# Side-chain variation in a minibinder against a GYD family protein

The target was a bacterial protein of the GYD family.

Target sequence: MFRYLTLIQFTDQGARNVDNSLQRASDFGKSVSDAGGKLVSQVWTVGQYDGCVVFETPDEATGSALLVKLAKDGNVRTQTMRCYDNEEFADILKVVS

The site comprised two helical stretches, K30 to A35 and A61 to K72, and the loop residues P58, D59 and D73.

The starting minibinder had 63 residues: SQAQSKALVKAAIVLLENGKSESNISFAREALSIARDSGFHLTSEENRELFEKLKALIEEAES

Each candidate was made from the best design so far, the incumbent, and compared with it. All structures and binding effects described here were predicted by computation rather than measured.

## 1. Q4→R + N18→R

Q4→R + N18→R came out ahead in the prediction and became the incumbent. Unlike the start, it had a credible modelled complex. R4 hydrogen-bonded to the backbone of target K72, while R18 lay against target A35 and P58, formed a salt bridge with D59 and hydrogen-bonded to T62. The long arginines plausibly secured both ends of the binder's first helix.

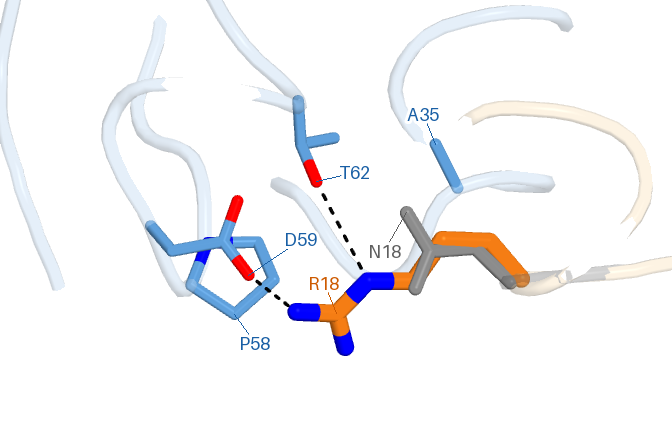
N18→R beside target A35, P58, D59 and T62, with the old side chain gray, the new one orange and target residues blue. Throughout, dashed lines are the polar contacts of just the one model drawn; the description keeps to bonds found in a majority of the models.

## 2. L15→F + S23→Q

L15→F + S23→Q was predicted to bind far worse. L15 had nestled among target A65, L66 and K69, and S23 had hydrogen-bonded to K69. The candidate could not be placed reliably, perhaps because phenylalanine crowded the leucine's space.

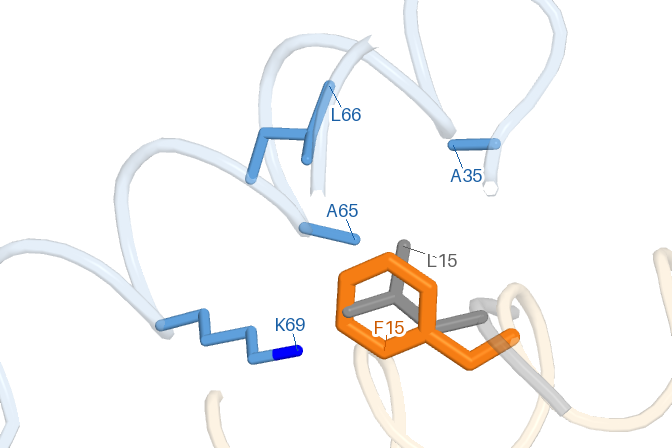
L15→F with target A35, A65, L66 and K69.

## 3. V14→A + S21→T + S26→D

With V14→A + S21→T + S26→D, the design came out behind in the prediction, and its docking was uncertain. V14 had touched target A61 and A65, S21 had met target D34, and S26 had lacked a steady partner. Shortening the valine may have cost nonpolar contact.

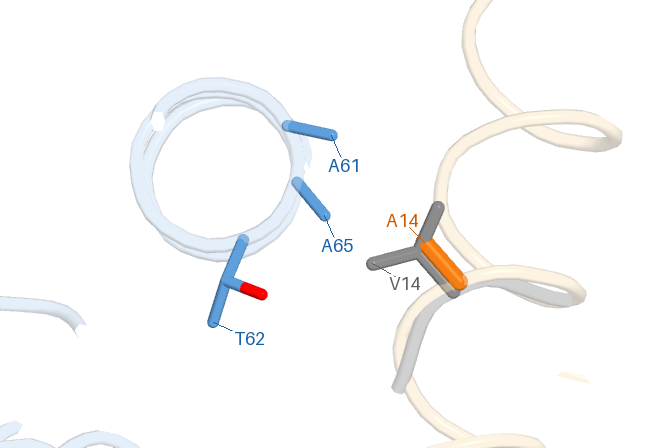
V14→A opposite target A61, T62 and A65.

## 4. F27→Y + E30→V

The prediction put F27→Y + E30→V far behind, without a dependable complex. F27 had rested against target K69 and K72, and E30 had formed a salt bridge with K72. Valine could not supply that charge, and the tyrosine hydroxyl may have been awkward to accommodate.

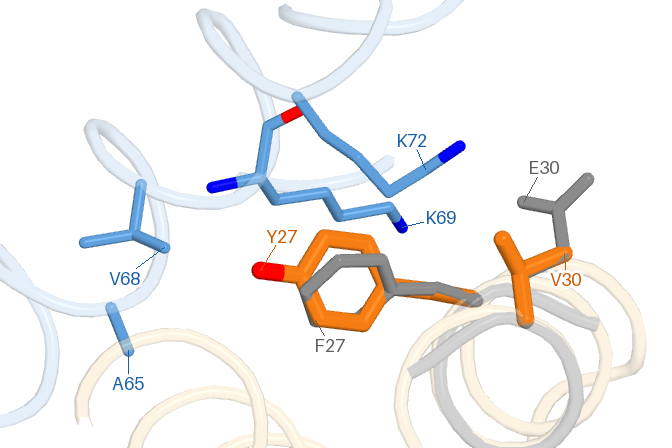
F27→Y + E30→V laid onto the incumbent's pose, with target A65, V68, K69 and K72.

## 5. N24→Q + E30→W

N24→Q + E30→W also came out far behind in the prediction, with no settled placement. Tryptophan removed the charge paired with target K72, while the longer glutamine may have disturbed the hydrogen bond from N24 to target K69.

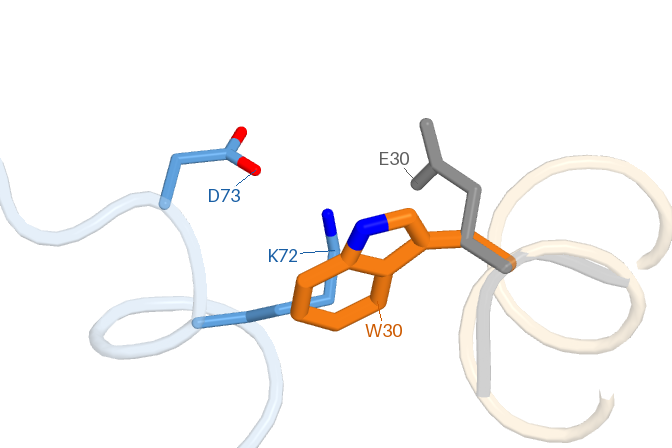
E30→W superimposed on the incumbent's pose, near target K72 and D73.

## 6. A7→F + S23→W

The candidate carrying A7→F + S23→W was predicted to bind far worse. A7 had touched target V68, and S23 had hydrogen-bonded to target K69. No convincing complex emerged, possibly because aromatic rings overfilled these small residues' positions.

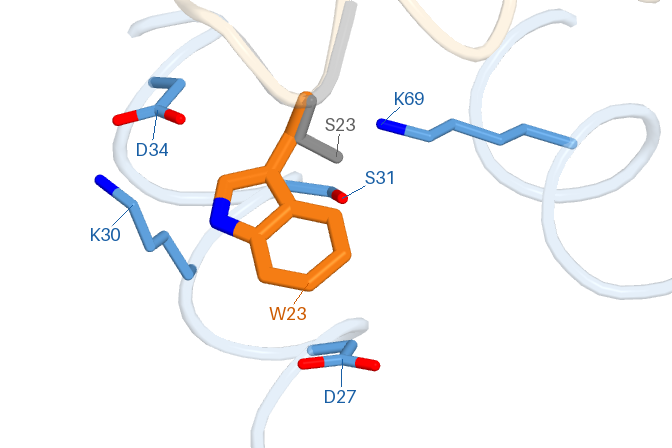
S23→W overlaid on the incumbent's pose, with target D27, K30, S31, D34 and K69.

## 7. L15→V + F27→N

L15→V + F27→N fell far behind in the prediction and lost a defined binding mode. Both original residues had contacted target K69. Lysine has a long hydrocarbon stem, which a shorter valine and a polar asparagine would probably cover less well.

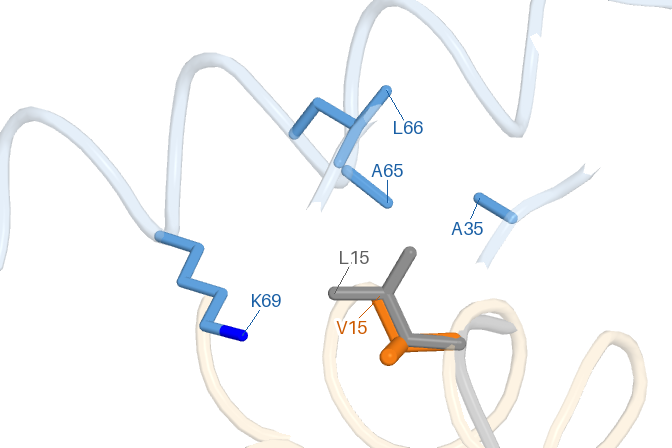
L15→V laid onto the incumbent's pose, among target A35, A65, L66 and K69.

## 8. R4→Q + K6→R + V14→A

Far worse binding was predicted for R4→Q + K6→R + V14→A, whose position on the target was unresolved. K6 had made no consistent contact, so the likelier causes were loss of the R4 hydrogen bond to target K72 and reduced packing against target A61 and A65.

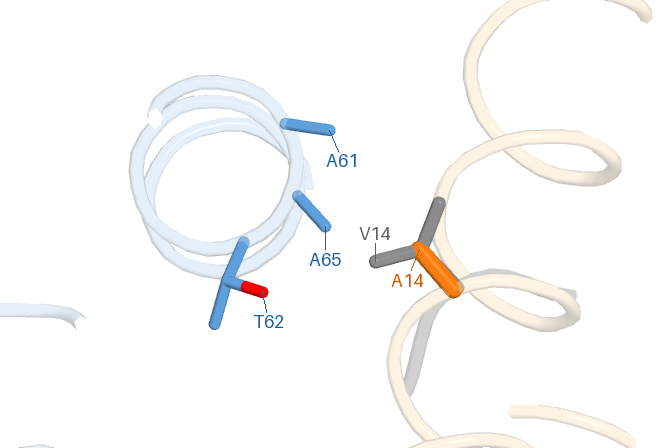
V14→A beside target A61, T62 and A65.

## 9. A11→S + N24→D + E30→D

A11→S + N24→D + E30→D was predicted to bind better and replaced the incumbent. Where N24 had hydrogen-bonded to target K69, D24 formed a salt bridge and also hydrogen-bonded to target S31, gains that may have outweighed repulsion from nearby D34. S11 still touched target A65 and V68, and D30 kept the salt bridge to target K72. Elsewhere, V14 and R18 gained packing against target T62, while R4 lost its hydrogen bond.

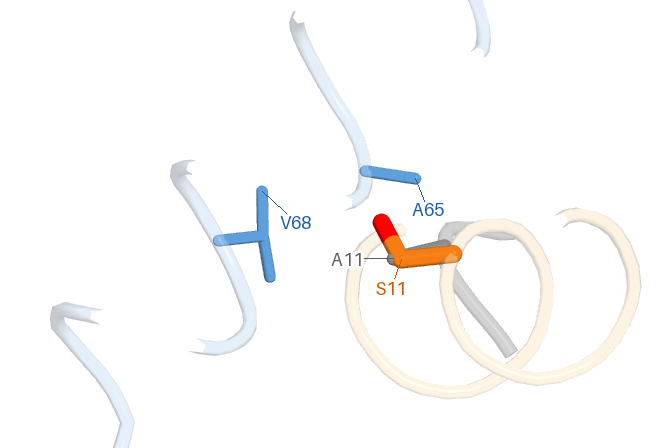
A11→S facing target A65 and V68.

## 10. S11→A + G19→S

S11→A + G19→S came out far ahead in the prediction, and both mutations were carried forward. Alanine met the same target residues, A65 and V68, but probably suited their nonpolar surface better than a hydroxyl did. S19 sat against target D34, which glycine had only grazed, and R4 regained its bond to the target K72 backbone. The two mutations' contributions could not be separated.

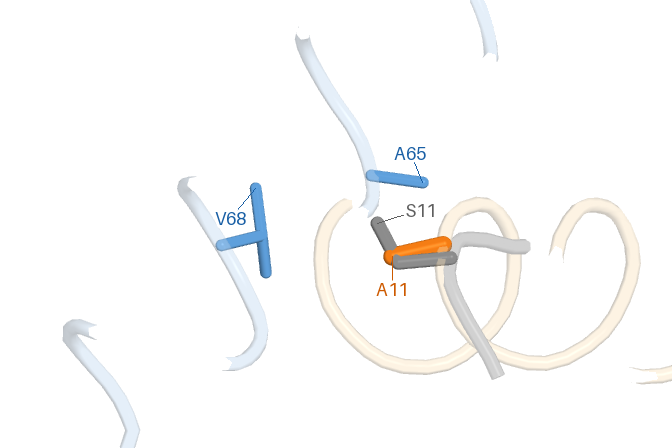
S11→A facing target A65 and V68.

## 11. R18→H + S23→Q

R18→H + S23→Q was predicted to bind worse. H18 hydrogen-bonded to target T62 and the A35 backbone, but lacked arginine's salt bridge to D59 and its packing against P58 and T62. V14 also lost contact with target A61. Q23 kept the bond to target K69 and added others to target S31 and the D27 backbone, apparently without compensating.

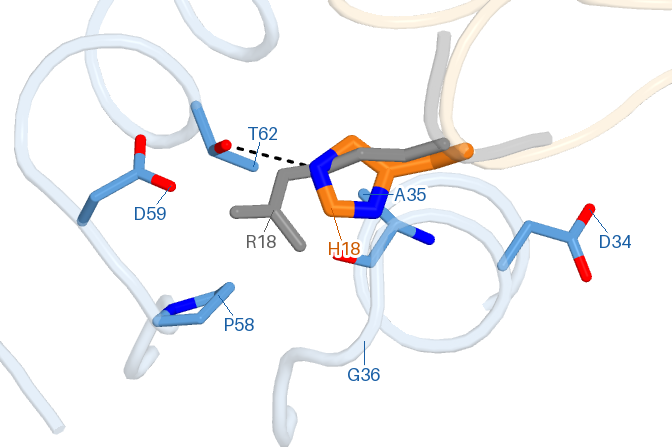
R18→H with target D34, A35, G36, P58, D59 and T62.

## 12. S21→T + D24→N + S26→E

S21→T + D24→N + S26→E came out about level in the prediction, so the incumbent stayed. T21 met target D34 more fully than serine had, E26 found no steady partner, and R18 lost packing against target T62. N24 exchanged the salt bridge to target K69 for a hydrogen bond but removed a like charge near D34, effects that may have cancelled.

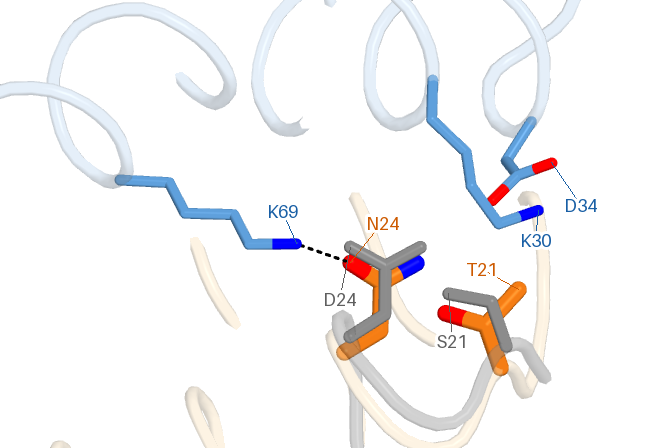
D24→N and S21→T near target K30, D34 and K69.

## 13. A7→W + S23→W

The prediction left A7→W + S23→W far behind, with no trustworthy arrangement. A7 had only brushed target V68, while S23 had hydrogen-bonded to target K69. Crowding was again plausible, although S23→W, shared with candidate 6, could have explained both results.

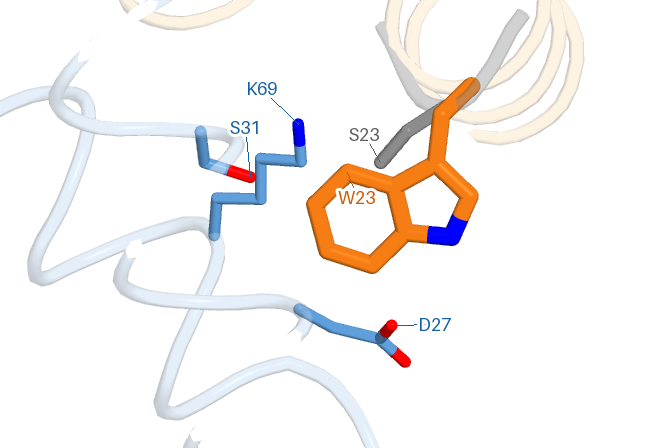
S23→W beside target D27, S31 and K69.

## 14. A11→L + D24→E

A11→L + D24→E was predicted to bind far worse and could not be docked with confidence. A11 had fitted against target A65 and V68, where leucine may have forced the helices apart. Glutamate preserved the charge that had paired with target K69 but altered its reach.

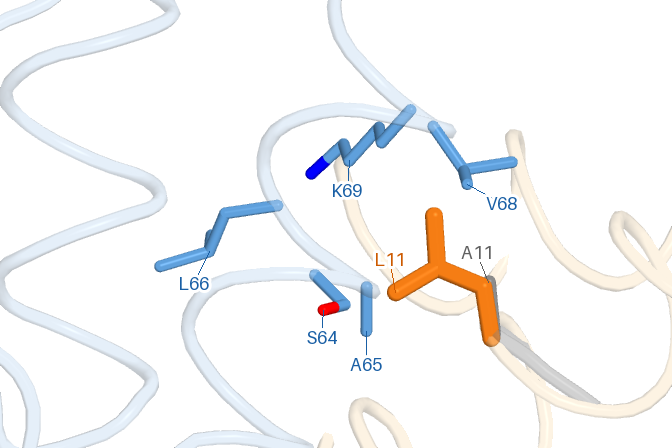
A11→L overlaid on the incumbent's pose, with target S64, A65, L66, V68 and K69.

## 15. L15→F + S21→N

L15→F + S21→N came out far behind in the prediction. F15 retained the leucine's target partners, A65, L66 and K69, and N21 turned a glancing contact with target D34 into a hydrogen bond. Despite gains elsewhere at A7 and R18, both V14 and R18 lost contact with target T62, suggesting that the larger ring displaced the first helix.

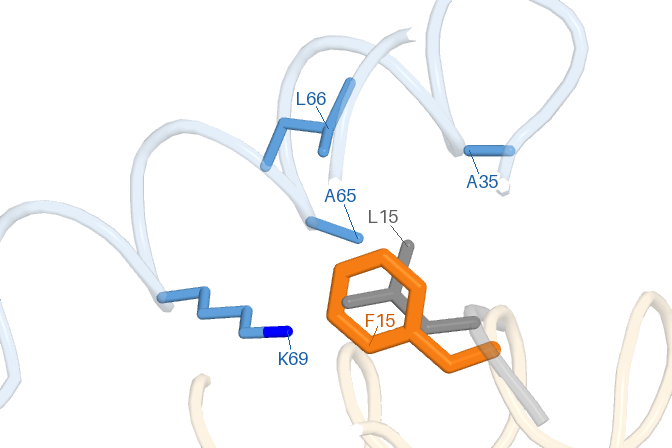
L15→F among target A35, A65, L66 and K69.

## 16. V14→Y + S19→K

For V14→Y + S19→K, predicted binding was far worse, and no reliable complex formed. V14 had fitted against target A61, T62 and A65, where tyrosine was perhaps too large. S19 had touched target D34, and any attraction between that acid and the new lysine was apparently insufficient.

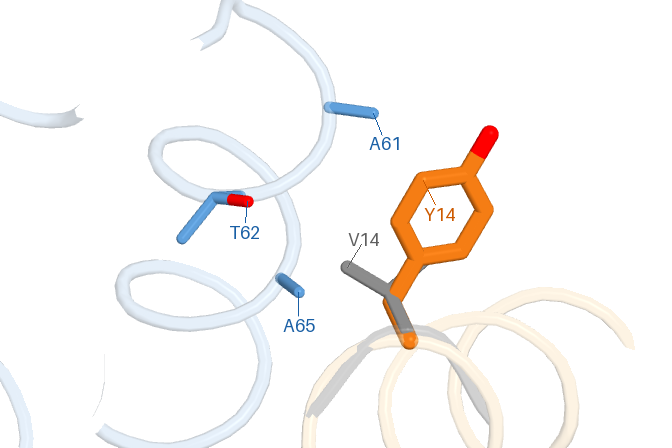
V14→Y opposite target A61, T62 and A65.

## What the predictions favored

Candidate 10 was the best overall and was predicted to bind far better than the start. It carried Q4→R + N18→R + G19→S + N24→D + E30→D.

Final sequence: SQARSKALVKAAIVLLERSKSESDISFARDALSIARDSGFHLTSEENRELFEKLKALIEEAES

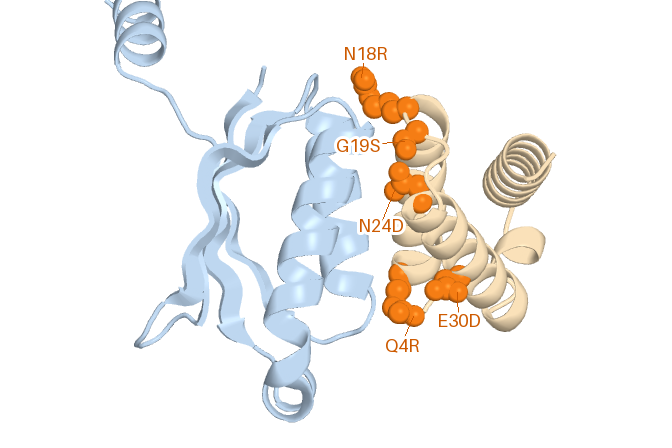
The final complex, with the target pale blue, the binder pale orange and side chains differing from the start as orange spheres.

Because mutations were tested together, preferences at individual positions remained inferences. On the binder's first helix, the predictions favored a closely fitted nonpolar center: A11 against target A65 and V68, V14 against A61, T62 and A65, and L15 against A65, L66 and K69. L8 touched target K72. Arginines flanked this center, R4 reaching the target K72 backbone and R18 engaging target D59 and T62. In the loop, a small S19 met target D34.

On the second helix, the predictions favored partners for the target's lysines: a small hydrogen-bonding S23 and aspartate or asparagine at 24 for K69, an acid at 30 for K72, and the nonpolar F27 ring across both. They disfavored combinations that enlarged binder positions 7, 11 or 23 with bulky side chains, resized V14 or L15, made F27 more polar, or removed the charges at 4, 18 or 30.